The target is small ribosomal subunit protein bS16, whose residues appear here without a prefix: MIKLRLKRYGKKREASYRIVAMTSLSRREGRPLEELGFYNPRTDETRLDVPAIVRRLQQGAQPTRTVRNILQKANVFEQLKSRSNAEPNSSESEPEPVS

The starting antibody Fv has heavy (H:) and light (L:) chains, each numbered sequentially: VH: DVQLQESGPSLVKPSQTLSLTCSVTGDSVNTARWSWIRKFPGNRLEYMGYVKLKGKTFYNPSLKSRISITRDTSKNQYYLDLNSVTTEDTATYYCANDMGSYWGQGTLVTVSA VL: DIVLTQSPATLSVTPGNSVSLSCRASQSVDDFLHWYQQKSHESPRLLIKYASSRASGIPSRFRGRGRGTRFRLSINSVETEDFGMYFCQQFKTKLETFGGGTKLEIK

Structure prediction before any mutation:
């Protein structure tokens, strides 16, 4: 199972986070499958590779609660619904196709 | 498939306002941030600024009082206005998504009398 | 502003040989650095994300490395479609900046 999670980056007291795709079996310090964005909680700065995130979600990736909140604030889930209605060529298995 | 396309005039007179549109398909301008970048003759790239959620913006300080970046989520477009242009604003203008994985084709804007 | 200095300005290479391009930042950008390729009359193409991660569809002959202030882009066994301009970009700060570019040309 692929998770979308925050991975801590930066110095002590200057922490910032990468938004990454990882296997659920990976240790916290494991190498991510894909770099999807960046979040700095001190400044509330968010950078998102929205097309890549949507692709991972369409493939059944599970965001952690914190990542889900970030994506919700950025309207990514609304984007996912819009693509699902417009793109019929995705798999019908566990995730509904979204585009 | 994400696509960005710049549109607007290719010739602008000095002191006028340069106005460009970026049309986006396959993604929503109501997510993340959306940028304008320009490339001067001689291959120098300059980040101009962005608009993001709720219409919040950031502008390159070198352009501060002259630049405006706005969006229209109903048309899925965002815009660049650069006022009081001079010949030094002659460049190819690009729109790009948040992480720079998609860029428009670029549009050459010449500022000339 | 964070200044990115790319060297060399021009690099001539015979196809099949390997090259390395340099990008140096005036202050640390950690690994918040991208590499782009831009061919004549085309838009920039993202090659390397976060200093070392190849973007989707980028051949394995492209490799990025570095952290902090010194970065390199390597191209093993250069192919004829690889000729063009290469730019580094930092995005550590809100005011993103680009290097001056390296032109890769046929020898």
């Amino acid at each position: 199972m692929i998770k979308l999670r925050l991975k801590r980056y930066g110095k002590k007291r200057e922490a910032s986070y990468r938004i990454v795709a990882m296997t659920s079996l990976s240790r916290r310090e494991g190498r991510p499958l894909e770099e999807l964005g960046f979040y700095n909680p001190r400044t509330d700065e968010t950078r998102l590779d929205v097309p890549a995130i949507v692709r991972r979600l369409q493939q059944g990736a599970q965001p952690t609660r914190t990542v889900r909140n970030i994506l919700q604030k950025a309207n990514v889930f609304e984007q996912l619904k819009s693509r699902s209605n417009a793109e019929p060529n995705s798999s019908e298995s566990e995730p509904e196709p979204v585009s | 498939d994400v696509q960005l396309q710049e549109s607007g005039p290719s010739l602008v007179k000095p002191s006028q306002t340069l106005s460009l549109t970026c049309s986006v398909t396959g993604d929503s301008v109501n997510t993340a941030r959306w940028s304008w970048i320009r490339k001067f003759p001689g291959n120098r790239l300059e980040y101009m600024g962005y608009v993001k959620l709720k219409g919040k913006t950031f502008y390159n300080p070198s352009l501060k009082s002259r630049i405006s970046i706005t969006r229209d989520t109903s048309k899925n477009q965002y815009y660049l206005d650069l006022n009081s242009v001079t010949t030094e604003d002659t460049a190819t203008y690009y729109c790009a998504n948040d992480m720079g994985s998609y860029w428009g084709q670029g549009t050459l804007v010449t500022v000339s009398a | 502003d964070i200044v990115l200095t790319q060297s060399p300005a021009t690099l001539s290479v015979t196809p099949g040989n390997s090259v390395s391009l340099s990008c140096r930042a005036s202050q640390s950008v950690d690994d918040f650095l991208h590499w782009y390729q831009q061919k004549s009359h085309e838009s920039p193409r993202l090659l390397i994300k976060y200093a070392s991660s190849r973007a989707s569809g980028i051949p394995s002959r492209f490799r990025g490395r570095g952290r902090g202030t010194r970065f390199r882009l390597s191209i093993n066994s250069v192919e004829t479609e690889d000729f063009g301009m290469y730019f580094c970009q930092q995005f550590k700060t809100k005011l993103e900046t680009f290097g001056g570019g390296t032109k890769l040309e046929i020898k």

All structures and changes in binding come from prediction, not measurement.

## Round 1

Carrying H:Asp27 to Trp and H:Arg33 to Asp, the binder is predicted to bind far worse than the starting design. In CDR-H1, H:Asp27 only grazes Val50, Pro51 and Gln79, while H:Arg33 forms a salt bridge with Glu45 and lies against the like-charged Arg47. The variant has no reliable pose, so repulsion between the new Asp and Glu45 is only a possibility.

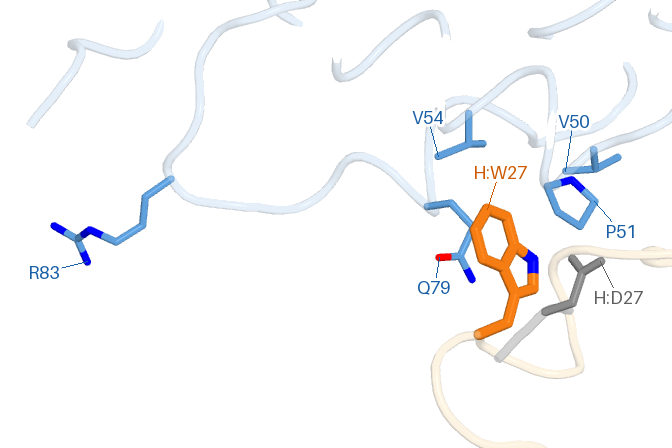
H:Asp27 to Trp near Val50, Pro51 and Gln79, with the old side chain gray, the new one orange and target residues blue. Throughout, dashed lines are the polar contacts of just the one model drawn; some don't hold up in repeat predictions, and the text doesn't count them.

## Round 2

With H:Arg33 to Tyr and L:Phe32 to Asn, the predicted interface is far poorer than that of the best design so far. Tyr cannot form the salt bridge to Glu45, and Asn offers less nonpolar surface where CDR-L1 meets Phe38. Either could matter, but the complex is too uncertain to show new contacts.

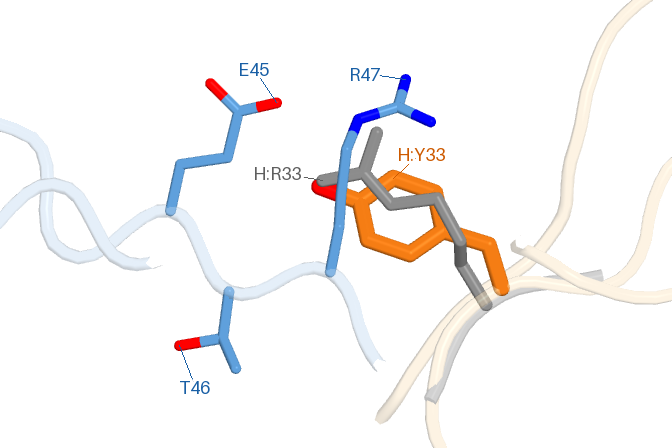
H:Arg33 to Tyr beside Glu45, Thr46 and Arg47.

## Round 3

The modelled interaction of the H:Asp27 to Glu and H:Asp98 to Asn variant loses strength. H:Glu27 reaches Val50, Pro51 and Gln79. In CDR-H3, H:Asn98 keeps a hydrogen bond to the Leu48 backbone but loses the salt bridge and backbone hydrogen bond to Arg47. Weaker pairing with this target strand may outweigh the added packing.

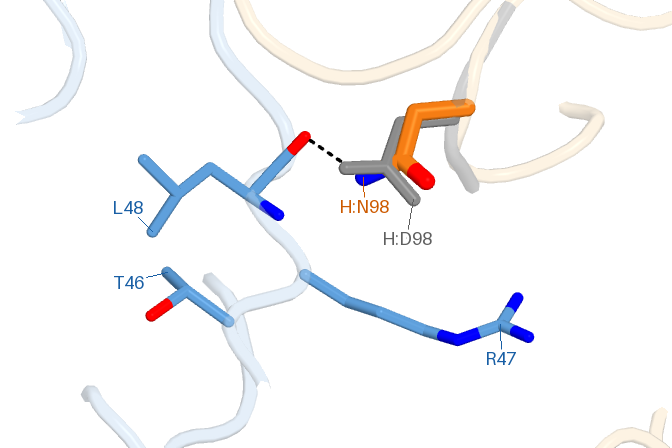
H:Asp98 to Asn beside Arg47 and Leu48.

## Round 4

Incorporating H:Asp98 to Ser and L:Phe32 to Arg is expected to reduce affinity sharply. The short Ser hardly reaches Arg47 and Leu48, which Asp holds through charge and hydrogen bonds. L:Arg32 still rests on Phe38, so the visible loss is at H:98, though placing a charge by that ring may also cost something.

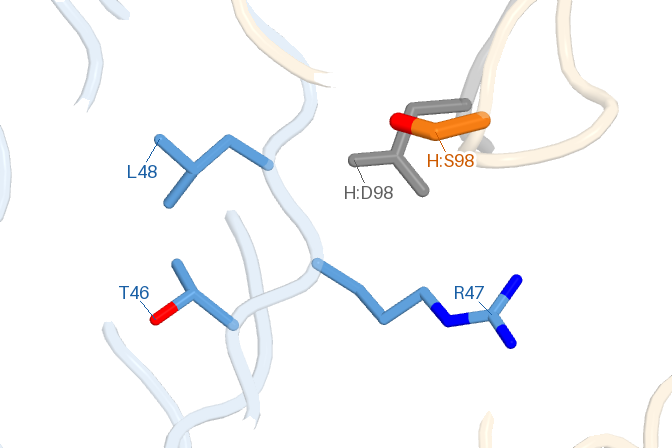
H:Asp98 to Ser beside Arg47 and Leu48.

## Round 5

Carrying H:Arg33 to Gln and L:Glu96 to Asp, the binder is predicted to bind far worse. H:Gln33 stays against Arg47 but gives up the Glu45 salt bridge, and H:Thr31 leaves Asn75. In CDR-L3, the shorter L:Asp96 still pairs with Arg47. The lost contacts may contribute, but neither replacement is isolated.

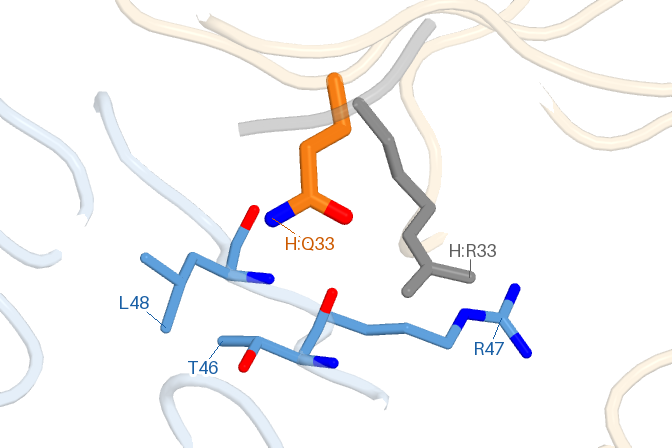
H:Arg33 to Gln near Arg47 and Leu48, with the old binder laid onto the new pose.

## Round 6

With L:Phe32 to Leu and L:Tyr50 to Met, the predicted interface improves, and both are carried forward. L:Leu32 keeps the Phe38 contact. In CDR-L2, Tyr lies against Arg18 and Glu35, whereas Met covers Arg18, Gly37 and Phe38. L:Ser53 now meets Glu35, and L:Phe91 meets Arg47. Flexible nonpolar side chains may fit these strands better than two rigid rings.

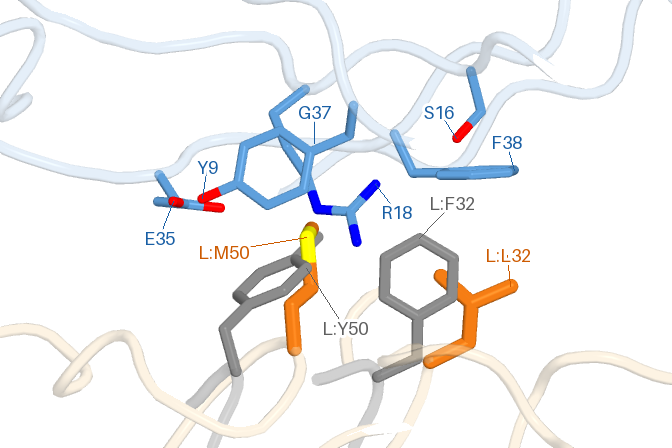
L:Tyr50 to Met and L:Phe32 to Leu near Arg18, Glu35, Gly37 and Phe38.

## Round 7

The modelled interaction of the H:Asp98 to Tyr and L:Glu96 to Ser variant is far weaker than that of the best design so far. Both acids form salt bridges with Arg47, and H:Asp98 also bonds to the Leu48 backbone. No dependable pose emerges, plausibly because Arg47 loses both charge partners or the Tyr ring crowds the strand.

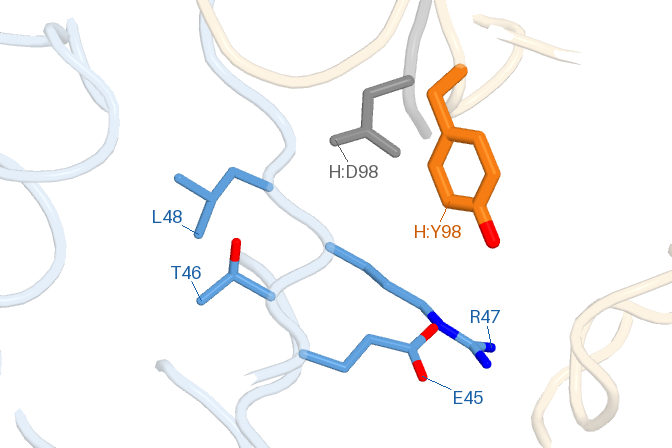
H:Asp98 to Tyr beside Arg47 and Leu48.

## Round 8

Incorporating H:Thr31 to Ser and H:Arg33 to Gln leaves predicted affinity about the same, and neither is kept. H:Ser31 stays on Asn75 and adds a hydrogen bond to Gln79, while H:Gln33 touches Arg47 without a like charge. In the best design so far, H:Arg33 already lacks its Glu45 salt bridge, which may explain why Gln is tolerated here.

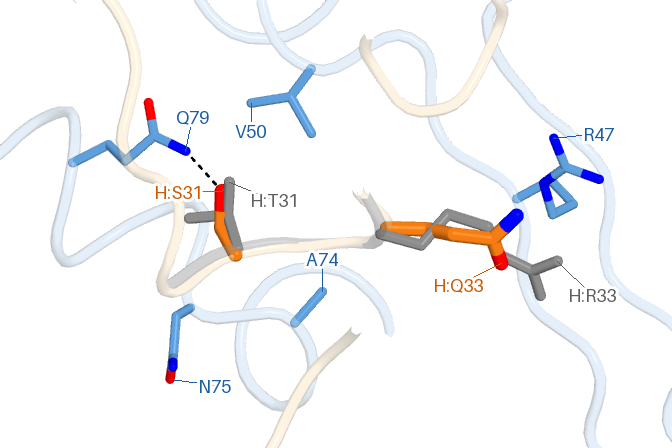
H:Thr31 to Ser and H:Arg33 to Gln near Arg47, Asn75 and Gln79, with the old binder laid onto the new pose.

## Round 9

Carrying H:Ser101 to Asn and L:Asp30 to Asn, the binder is predicted to bind better, and both replacements stay. In CDR-H3, Asn hydrogen-bonds to the loop residue Asp49 as Ser does. L:Asn30 brushes Glu14, where Asp has no stable contact, so removing a negative charge may help. L:Asp31 and the L:Met50 backbone gain hydrogen bonds to Ser16 and Arg18 respectively, although L:Lys49 loses its salt bridge to Asp49.

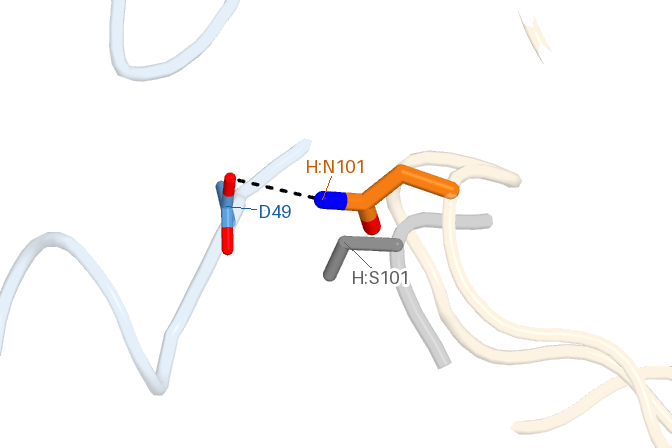
H:Ser101 to Asn beside Asp49.

## Round 10

With H:Asn30 to Tyr and L:Phe91 to Tyr, the predicted interface is much worse. H:30 trades its backbone hydrogen bond to Asn75 for packing on Val50, Val54, Gln79 and Arg83, while H:Val2 and H:Asp27 leave Pro51. L:Tyr91 keeps Arg47 but loses Phe38. The large ring in CDR-H1 may gain its contacts by displacing the loop.

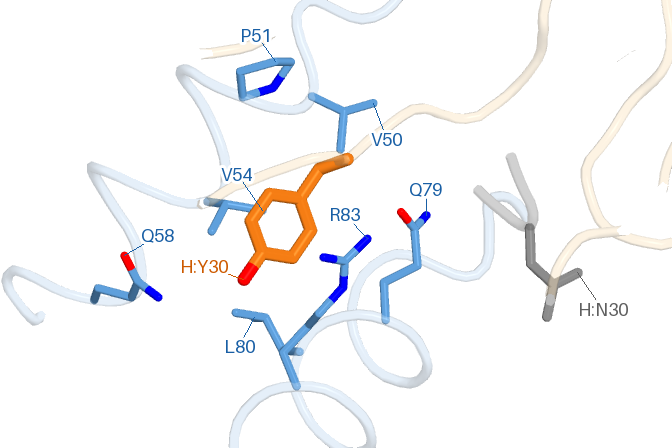
H:Asn30 to Tyr near Val50, Val54, Gln79 and Arg83, with the old binder laid onto the new pose.

## Round 11

The modelled interaction of the H:Asn30 to Phe and H:Asp98 to Ser variant weakens greatly. Phe takes the same patch as Tyr, and its backbone bonds to Gln79 instead of Asn75. The pose shifts, and H:Ala32 and H:Leu53 lose Ala74. H:Ser98 bonds to Arg47 through its backbone but drops the Leu48 hydrogen bond. Either replacement could be responsible.

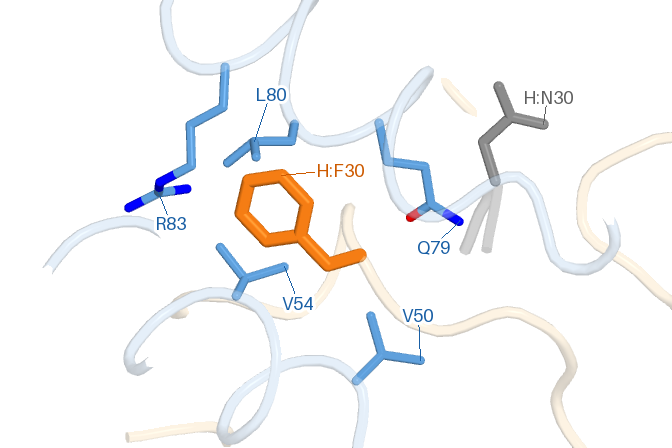
H:Asn30 to Phe near Val50, Val54, Gln79 and Arg83, with the old binder laid onto the new pose.

## Round 12

Incorporating H:Asn30 to Ile and L:Phe91 to Leu is not expected to alter affinity much, and neither is kept. Unlike the aromatics, Ile retains the backbone hydrogen bond to Asn75 and packs there, suggesting that loop placement matters more than polarity. L:Leu91 keeps Phe38 and exchanges Arg47 packing for a backbone bond to Asn40.

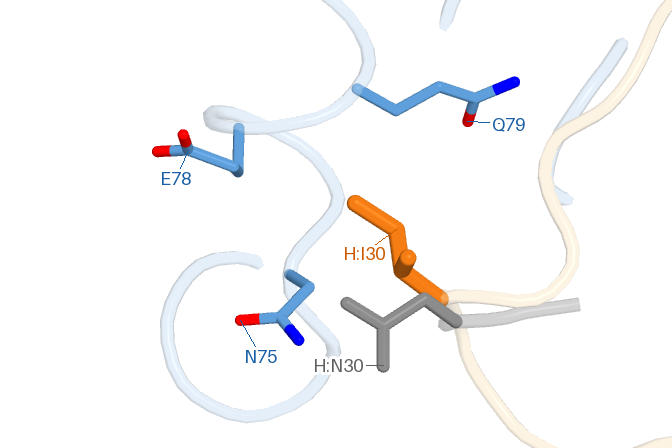
H:Asn30 to Ile near Asn75 and Gln79.

## Round 13

Carrying H:Arg33 to Lys and H:Leu53 to His, the binder is predicted to bind better, and both are adopted. Arg lies against the like-charged Arg47, whereas Lys hydrogen-bonds to the Thr46 backbone. In CDR-H2, Leu only packs on Ala74 and Asn75, while His packs on Lys73 and Ala74 and bonds to the Lys73 backbone. H:Thr31 adds a bond to the Asn75 backbone. Reduced repulsion and added hydrogen bonding may both contribute.

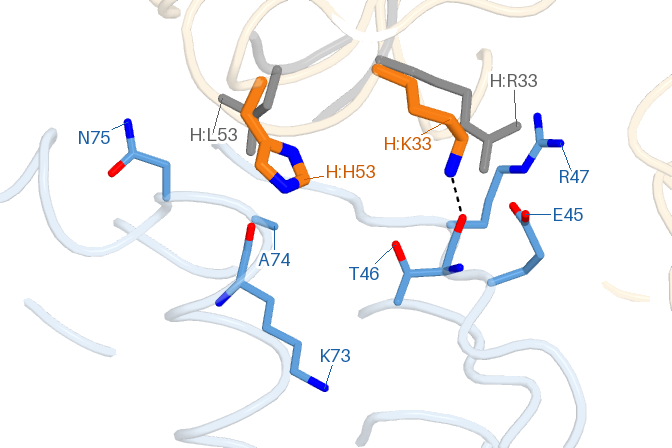
H:Leu53 to His and H:Arg33 to Lys near Thr46, Arg47, Lys73 and Ala74.

## Round 14

With L:Phe91 to Met and L:Lys92 to Ile, the predicted interface is about equal to that of the best design so far, which stands. Met keeps Phe38 but leaves Arg47. Both new residues bond to Asn40 through their backbones, and Ile touches Arg42, where Lys has no lasting contact. These gains may merely offset the losses, which include L:Met50 leaving Gly37.

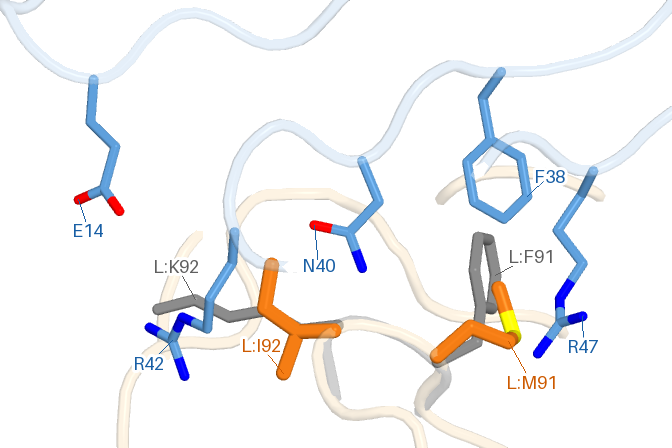
L:Phe91 to Met and L:Lys92 to Ile near Phe38, Asn40, Arg42 and Arg47.

## Round 15

The modelled interaction of the L:Lys92 to Ile and L:Lys94 to Pro variant roughly keeps its strength, and neither is retained. L:92 makes no persistent contact before or after. Pro removes the packing and salt bridge between L:Lys94 and Glu45, suggesting that this ion pair contributes little overall.

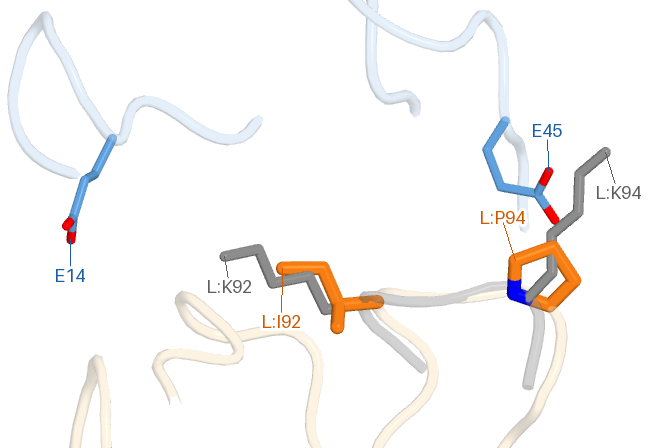
L:Lys94 to Pro and L:Lys92 to Ile, shown with Glu14 and Glu45.

## Round 16

Incorporating L:Lys92 to Ile and L:Glu96 to Pro leaves expected affinity about level, and neither is kept. Ile only skims Asn40 and Thr43. Pro gives up the Arg47 salt bridge, but L:Gln89 gains a hydrogen bond to Arg47. That substitute partner, with H:Asp98 still present, may cushion the loss.

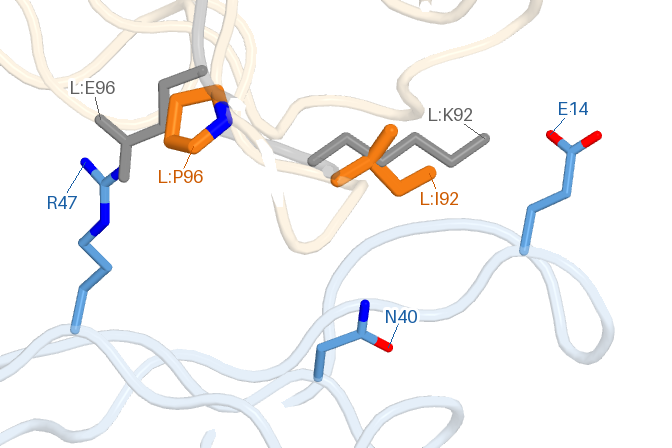
L:Glu96 to Pro and L:Lys92 to Ile near Asn40 and Arg47.

## Round 17

Carrying H:Asn101 to Ser and L:Asn30 to Gly, the binder is predicted to bind worse. This time Ser scarcely reaches Asp49, and Gly loses the packing that Asn now makes on Glu14. H:Asp98 regains its Arg47 salt bridge, evidently without making up the difference. The result supports the Asn pair without separating their contributions.

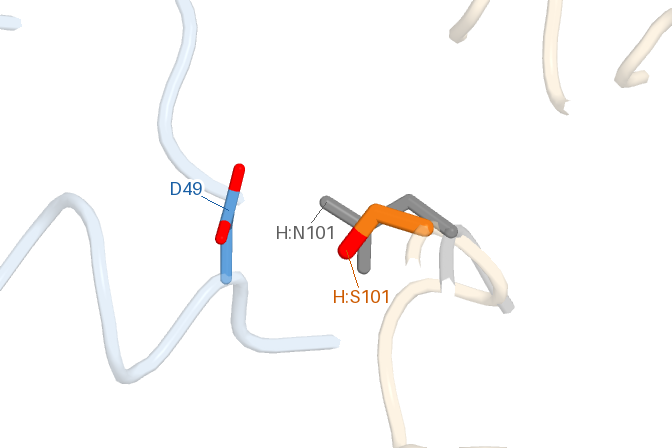
H:Asn101 to Ser beside Asp49.

## Round 18

With L:Ser53 to Glu and L:Lys92 to Asp, the predicted interface is about unchanged, and neither is kept. In CDR-L2, Ser hydrogen-bonds to Glu35, while Glu forms a salt bridge with Arg18 but sits against the like-charged Glu35. Attraction and repulsion may cancel. L:Asp92, like Lys, finds no steady partner.

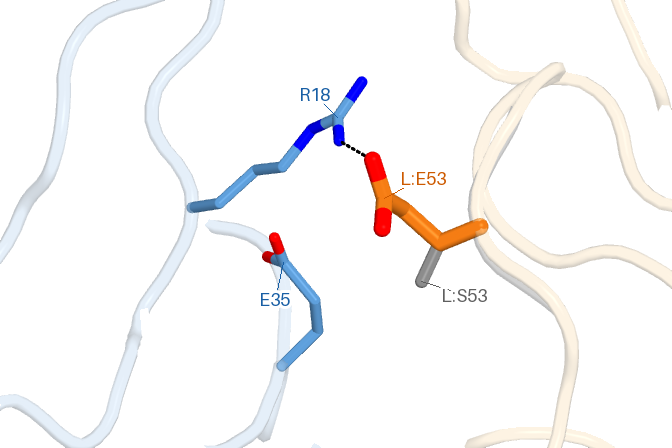
L:Ser53 to Glu beside Arg18 and Glu35.

## What the predictions favor

The best design comes from round 13 and is predicted to bind far better than the start, with a confidently modelled interface. It carries H:Lys33, H:His53, H:Asn101, L:Asn30, L:Leu32 and L:Met50: VH: DVQLQESGPSLVKPSQTLSLTCSVTGDSVNTAKWSWIRKFPGNRLEYMGYVKHKGKTFYNPSLKSRISITRDTSKNQYYLDLNSVTTEDTATYYCANDMGNYWGQGTLVTVSA VL: DIVLTQSPATLSVTPGNSVSLSCRASQSVNDLLHWYQQKSHESPRLLIKMASSRASGIPSRFRGRGRGTRFRLSINSVETEDFGMYFCQQFKTKLETFGGGTKLEIK

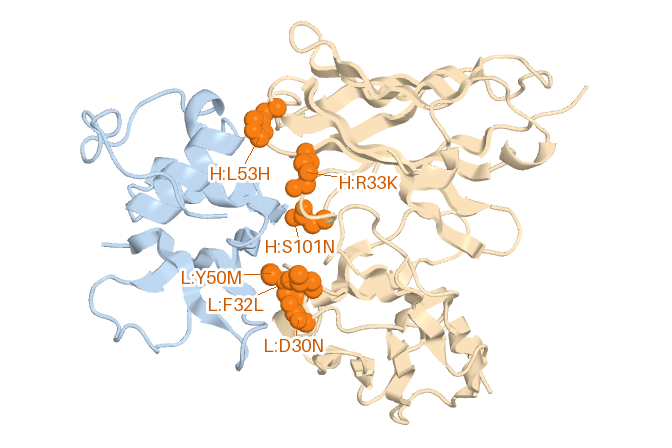
The final complex, with the target pale blue, the binder pale orange and side chains that differ from the start as orange spheres.

On the strand around Arg47 and Leu48, the predictions favor Asp at H:98, whose hydrogen bond to the Leu48 backbone persists even when its salt bridge does not. Every variant replacing it fares worse, though always alongside another replacement. Nearby, they favor Lys at H:33 reaching the Thr46 backbone and Asn at H:101 meeting Asp49.

Around Phe38 and Gly37, they favor nonpolar side chains: Leu at L:32, Met at L:50, and Phe, Leu or Met at L:91. L:Asp31 supplies a charge partner for Arg18, and neutral L:Asn30 suits Glu14. From Lys73 to Asn75, they favor backbone hydrogen bonds, made by His at H:53 and by a CDR-H1 with a nonaromatic residue at H:30. Each of the six retained replacements is supported only as half of a pair.

The predictions argue against aromatics at H:30, Asp or Tyr at H:33, Asn or Arg at L:32, and removing both acids facing Arg47. The replacements tried at L:53, L:92 and L:94 bring no predicted gain.